# Fitting a minibinder to an OmpR/PhoB-type domain

A phenylalanine on a short stretch of helix is the landmark of this site, with a tyrosine next to it and leucines, an aspartate and an arginine nearby. The target is an OmpR/PhoB-type domain-containing protein from the Patescibacteria group, possibly just one domain of it. The binder is a helical protein of 84 residues.

Target sequence: MTGSRTQLHFEENQIFLADLGIDFYFTKGEKQVLKLLITQKPMLTTRTQIAEALWNHTNEDYTDWALDQAIKRLRSKLVRLGLTANYIKTAKGKGYYVAC

Starting binder: MSSRDRRLRREIRQIHRDLLSGMSPEARRRNPDRIIRFIVAAVRALQNTEGDPETILRRLREDGRELREAIAEVEEKIRRRRRQ

In silico complex, binder last:
């Protein structure tokens, strides 16, 4: 294990913390959002891409507030795993990203 | 990464897989905190330069057994409520 603390990584179709599969901890939408962020790091994932990952299959309307709440919840879950509060970083007005 | 690290990593993954395979999806959903605590402990063991791998694995196996027992108690309570 390298890096400062812990790292999430995506291998095949699964999310790992270190070498432990943790898919069970996340909802389907949360897993899709994390896969986008991790696969695209350090590139931006737009707010539209995140909303589509969370709600496109449900045909539900969504608001910017609902998106912000979903990111807030996801951040809280990551902190419980021992990651920093800003592991998912905000690019104001554009979207979110994970740094290298 | 050394061959010892690869073996330790493989064993920890196996312990984790065994724990998850022994749980229903409902039990996993009801006990995320306990499962997450085990995962965090396993990650910290991998990150820290501690004693020998056998000591690390023994401790994780003991923690895993305790977690499995705690989840089994929750599953028993669920079965009792469904029969009442």
């Amino acid at each position: 294990m390298t890096g400062s603390r812990t790292q999430l990584h995506f291998e095949e179709n699964q999310i790992f913390l270190a070498d432990l599969g943790i898919d069970f901890y996340f909802t389907k939408g949360e897993k899709q959002v994390l896969k986008l962020l991790i696969t695209q790091k350090p590139m931006l994932t737009t707010r539209t891409q995140i909303a589509e990952a969370l709600w496109n299959h449900t045909n539900e309307d969504y608001t910017d507030w609902a998106l912000d709440q979903a990111i807030k919840r996801l951040r809280s879950k990551l902190v419980r795993l021992g990651l920093t509060a800003n592991y998912i970083k905000t690019a104001k007005g554009k979207g979110y990203y994970v740094a290298c | 990464m050394s061959s010892r690290d690869r073996r330790l990593r493989r064993e920890i993954r196996q312990i984790h897989r065994d724990l998850l395979s022994g749980m229903s999806p409902e039990a996993r959903r009801r006990n995320p905190d306990r499962i997450i605590r085990f995962i965090v402990a396993a990650v910290r063991a991998l990150q820290n330069t501690e004693g020998d791998p056998e000591t690390i694995l023994r401790r994780l196996r003991e923690d895993g057994r305790e977690l499995r027992e705690a989840i089994a108690e929750v599953e028993e309570k669920i079965r009792r409520r469904r029969r009442q």

All structures here are computed, and each effect comes from a model's assessment of the interface rather than from measurement. Each mutant is compared with the parent, meaning the best design up to that point.

## Helices 1 and 3 against the target's nonpolar patch

What happens with H16Y and L20Y together? Binder H16 lies against target L20 and G21 and hydrogen-bonds to the G21 backbone, while binder L20 contacts target F24. Both are on helix 1.

Prediction: The mutant outperforms the parent in silico, and both edits are carried forward. Y16 keeps the backbone hydrogen bond and reaches F24, which Y20 also touches. Larger rings may cover this nonpolar surface better, though neither edit can be credited alone.

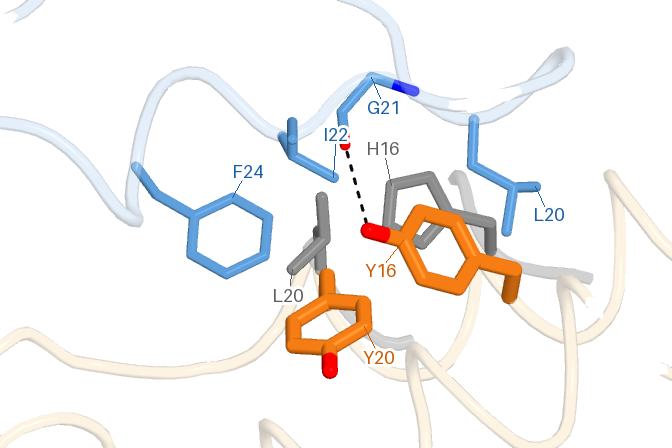
H16Y and L20Y near target L20, G21, I22 and F24, with old side chains in gray, new ones in orange and target residues in blue. The close-ups each come from a single predicted structure, whose polar contacts are dashed; the text goes by what most predictions agree on, which may be fewer bonds.

How does the pair R9E and V40Q fare? Binder R9, on helix 1, only grazes target D19 in this parent, and V40, on helix 3, has slight contact with target R80 and L81.

Prediction: The mutant ranks lower, despite a salt bridge from E9 to target R5 and a hydrogen bond from Q40 to the R80 backbone. An acid near D19 or a polar group beside L81 could cost more than these bonds return.

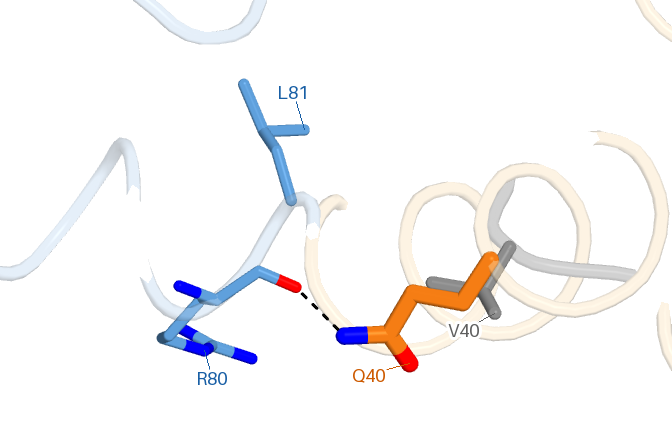
V40Q beside target R80 and L81.

What does I39A do? Binder I39, on helix 3, rests against target I22, F24 and L81.

Prediction: The effect is positive, and A39 joins the parent. The alanine hardly reaches the target, only brushing L20. However, binder P32 now meets F24, and I36 gains I22 and F24 while losing R80. Removing bulk probably lets helix 3 settle differently, with neighbors taking over the nonpolar contacts.

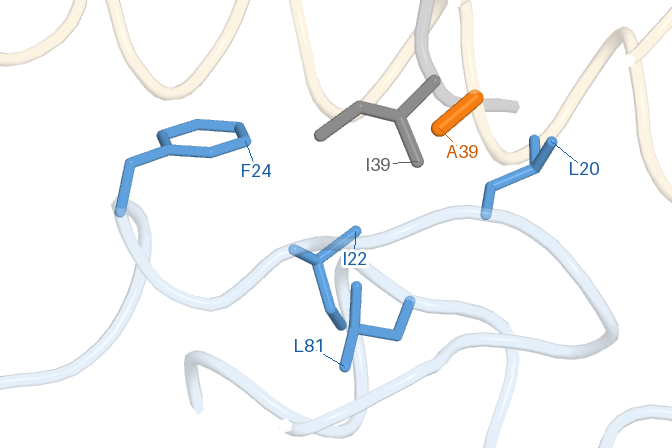
I39A among target L20, I22, F24 and L81.

What is the effect of R13S? Binder R13, on helix 1, lies along target D19 and forms a salt bridge with it.

Prediction: The mutant underperforms in silico. S13 makes only marginal contact with D19 and target L20. Serine presumably lacks both the reach and the charge to engage this acidic loop residue.

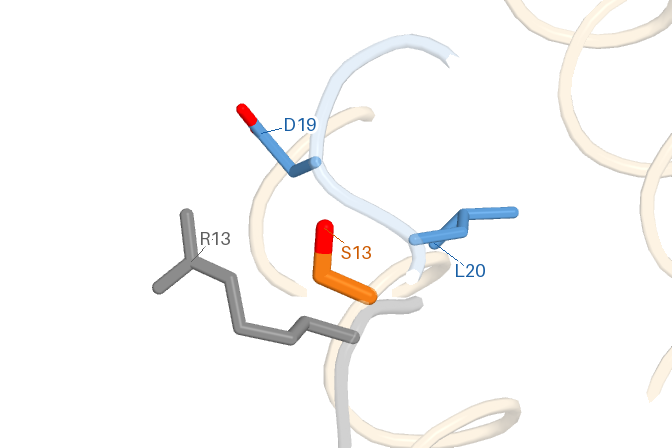
R13S next to target D19 and L20.

## The face of helix 3

How does V40F compare with the parent? Binder V40 now sits against target L81.

Prediction: It is expected to be a much weaker binder. F40 still touches L81, but binder P32 loses F24 and I36 loses I22. The ring may be too large for the space, shifting the helix away from its other contacts.

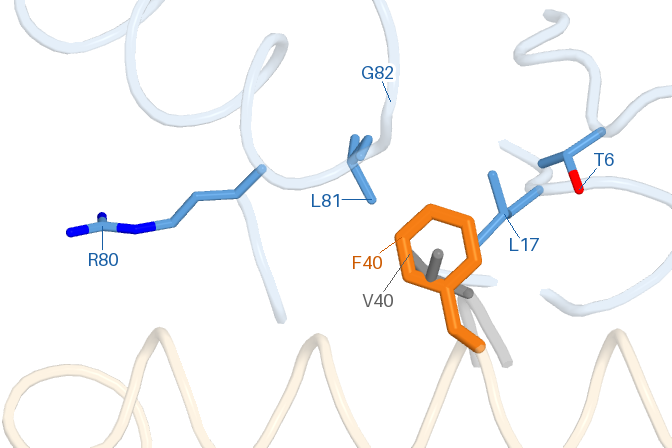
V40F with target T6, L17, R80, L81 and G82.

What follows from combining R28M with I36E? Binder R28, on helix 2, skims target F24, while I36 nestles among target I22, F24, Y25 and L81.

Prediction: The mutant ranks far lower. M28 leans on F24, and E36 hydrogen-bonds to Y25 and forms a salt bridge with R80, but position 36 gives up I22, F24 and L81. A charge in this nonpolar spot is a likely cause, although the two edits are not separated.

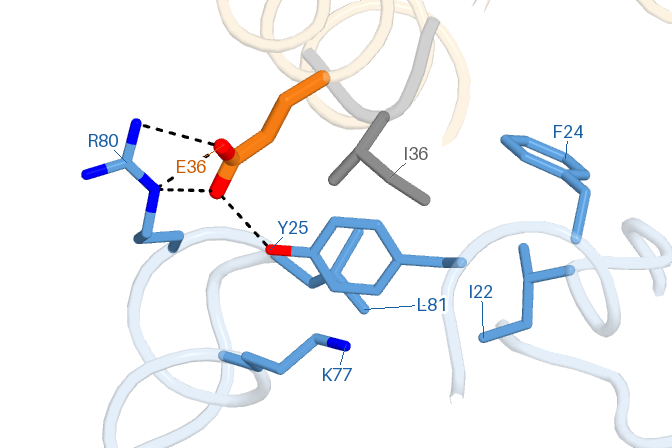
I36E amid target I22, F24, Y25, K77, R80 and L81.

What about I36V alone? It takes one carbon from the binder isoleucine that touches target I22, F24, Y25 and L81.

Prediction: The effect is strongly negative. V36 contacts only Y25 and R80, and binder P32 loses F24. Valine and glutamate both forfeit the same nonpolar partners, which suggests that this position needs the length of isoleucine as well as its hydrophobicity.

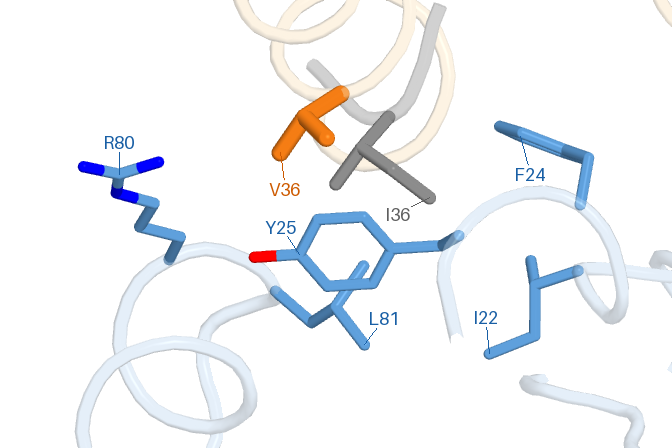
I36V with target I22, F24, Y25, R80 and L81.

What does R44Y change? Binder R44, further along helix 3, has no consistent contact with the target.

Prediction: The mutant ranks below the parent. Y44 finds no lasting partner either, so the contacts do not explain the result.

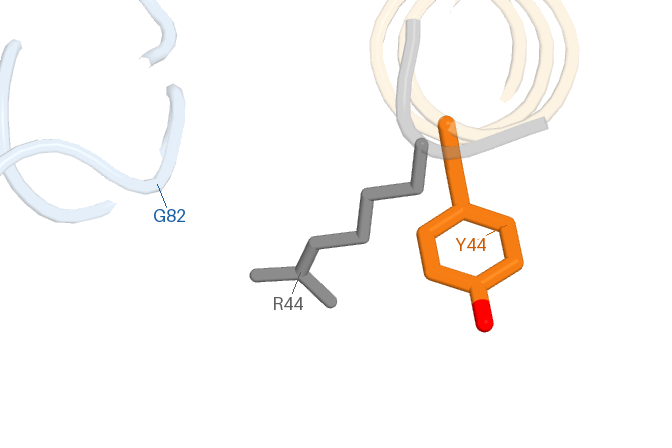
R44Y near target G82.

How does V43F fare? Binder V43 meets target L17, on a strand, and A18 and L20 in the following loop.

Prediction: A weaker binder is expected. F43 keeps L17 and A18 and adds target Q7, but loses L20, while binder I36 loses F24. As at position 40, a ring in place of valine may disturb the seating of the helix.

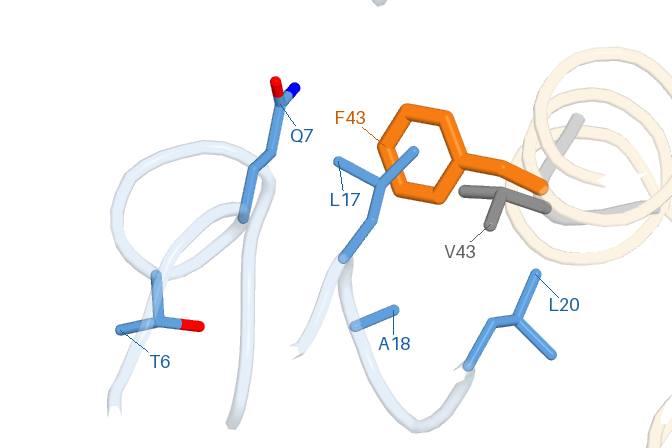
V43F with target T6, Q7, L17, A18 and L20.

## Helix 1 along the D19 loop

What is the effect of R9Q? In the current parent, binder R9 forms a salt bridge with target D19.

Prediction: The rank is essentially unchanged, and the parent stays. Q9 has no persistent target contact, and binder R13 lies less closely against D19. This salt bridge appears dispensable, perhaps because R13 can still supply a positive charge.

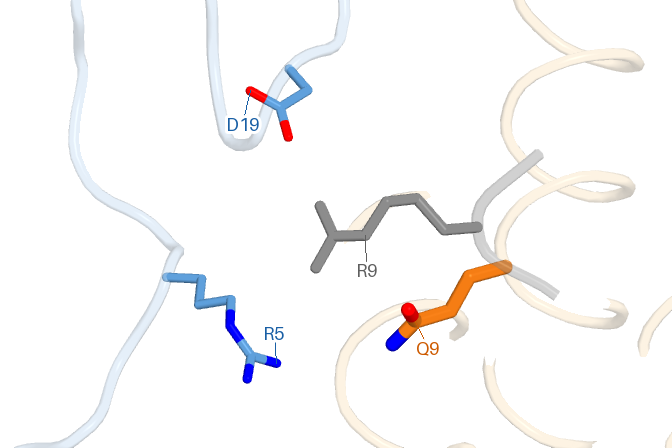
R9Q near target R5 and D19.

What happens with R13N and Y16D together? Binder R13 pairs with target D19, while Y16 covers target L20 and G21 and hydrogen-bonds to the G21 backbone.

Prediction: The mutant underperforms by a wide margin in silico, and it cannot be placed reliably on the target. Losing a positive charge and an aromatic ring while adding an acid near D19 could undo the hold of helix 1. Each edit's share is unknown.

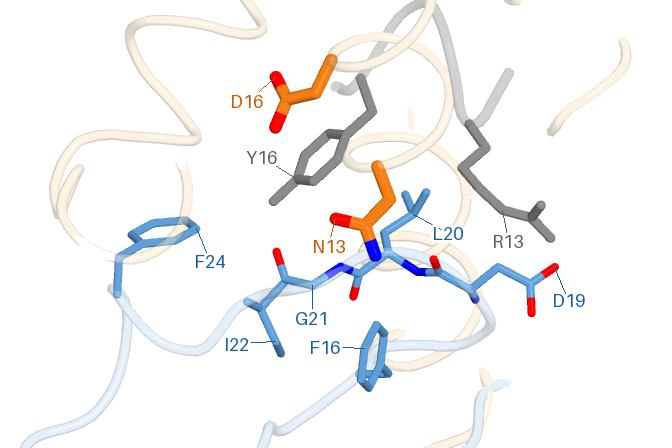
R13N and Y16D laid onto the parent's pose, with target F16, D19, L20, G21, I22 and F24.

## Around target F24 and R80

What does D33L do? Binder D33, near the start of helix 3, forms a salt bridge with target R80.

Prediction: The mutant ranks higher and becomes the parent. L33 lies against R80 in place of the salt bridge. Arginine has a long hydrocarbon stem, and covering it may be worth more here than an ion pair that competes with water.

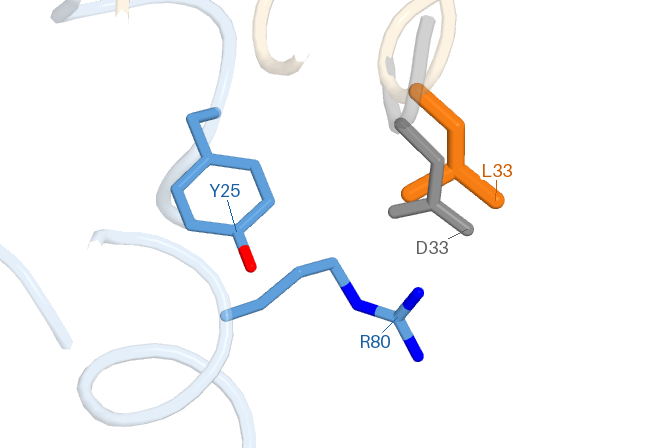
D33L beside target Y25 and R80.

How does P32A compare? Binder P32, one position earlier, touches target F24.

Prediction: The effect is about neutral, so the proline stays. A32 also touches F24, suggesting that either small nonpolar side chain can serve.

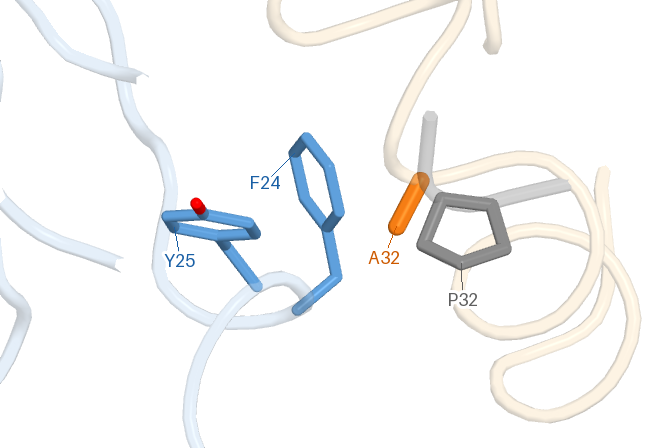
P32A next to target F24 and Y25.

What comes of pairing R13W with Y20Q? Binder R13 makes its salt bridge with target D19, and Y20 rests on target F24.

Prediction: The mutant is expected to be a far weaker binder, and its position on the target is too uncertain to assign contacts. Like serine and asparagine, tryptophan removes the charge at position 13, which may contribute. Its bulk or the glutamine could also be responsible.

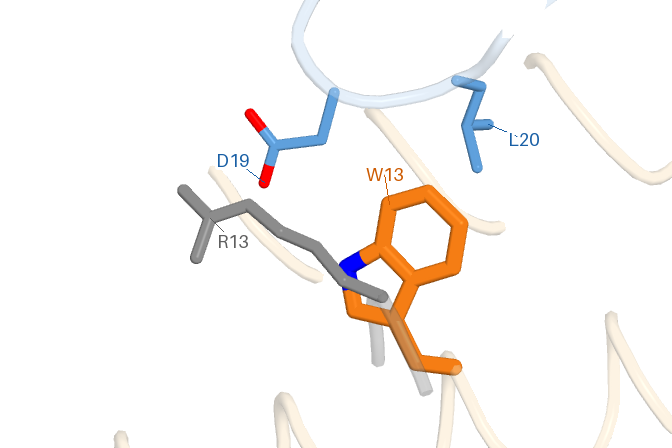
R13W near target D19 and L20.

What about Y20L with R37D? Binder Y20 contacts target F24, while R37, on helix 3, has no stable partner on the target.

Prediction: The mutant outperforms the parent in silico, and both edits are kept. The restored binder L20 only brushes target G21, while D37 forms a salt bridge with target R80. Turning possible repulsion into attraction is a plausible reason, though R37D is not tested alone. Tyrosine at position 20 appears unnecessary in this background.

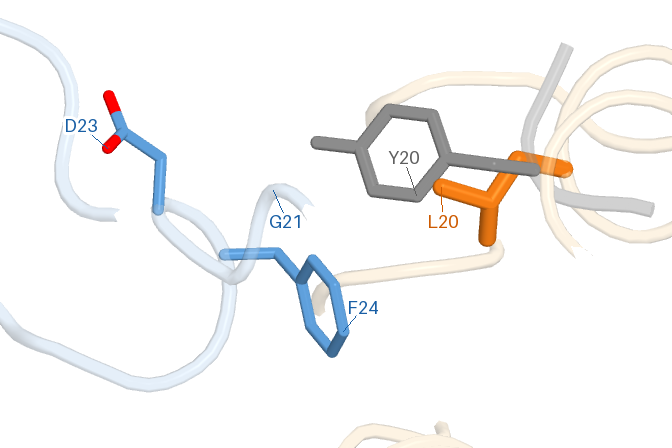
Y20L with target G21, D23 and F24.

## Beside target L20 and on helix 4

What is the effect of A42K? Binder A42, on helix 3, makes faint contact with target L20.

Prediction: The mutant ranks far lower. K42 makes similarly faint contact, so the contacts offer no explanation. A long, charged side chain may be hard to accommodate beside the leucine or within the binder's own fold.

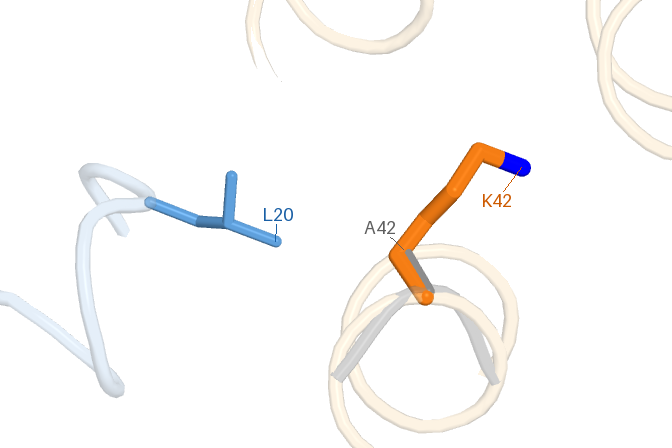
A42K beside target L20.

How does T55E fare? Binder T55, on helix 4, makes no regular contact with the target.

Prediction: It ranks about level with the parent, which is retained. E55 also stays clear of the target, consistent with a position outside the interface.

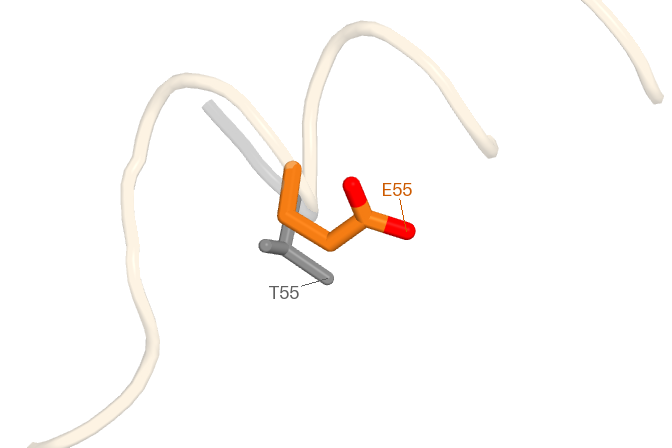
T55E, with no target residue close enough to be drawn.

## What this target wants

The best design carries H16Y, D33L, R37D and I39A. It ranks far higher than the starting binder, and its interface is predicted with confidence.

Final binder: MSSRDRRLRREIRQIYRDLLSGMSPEARRRNPLRIIDFAVAAVRALQNTEGDPETILRRLREDGRELREAIAEVEEKIRRRRRQ

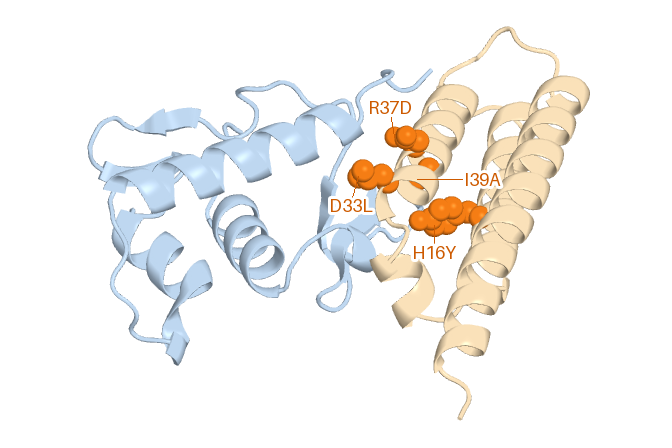
The whole final complex, with the target in pale blue, the binder in pale orange and side chains that differ from the start as orange spheres.

The predictions favor a closely fitted nonpolar center. Binder I36 carries much of it, touching target I22, F24, Y25, R80 and L81, while binder R28, P32 and I35 gather around F24. The rest of that helix 3 face does best with modest side chains: alanine at 39 and 42, valine at 40 against target L81, and valine at 43 against target L17.

Around this center, the predictions favor leucine at binder position 33 against target R80, with an aspartate at 37 to meet its charge. On helix 1, they support arginine at 13 beside target D19 and tyrosine at 16 along target L20 and G21, although D37 and Y16 each arrive with a second edit. Binder positions 9, 32 and 55 tolerate the single edits tried.

The predictions argue against shortening I36 or making it charged, placing phenylalanine at 40 or 43, lysine at 42 or tyrosine at 44, and giving up the arginine at 13. They also disfavor trading the central nonpolar contacts for new salt bridges or hydrogen bonds.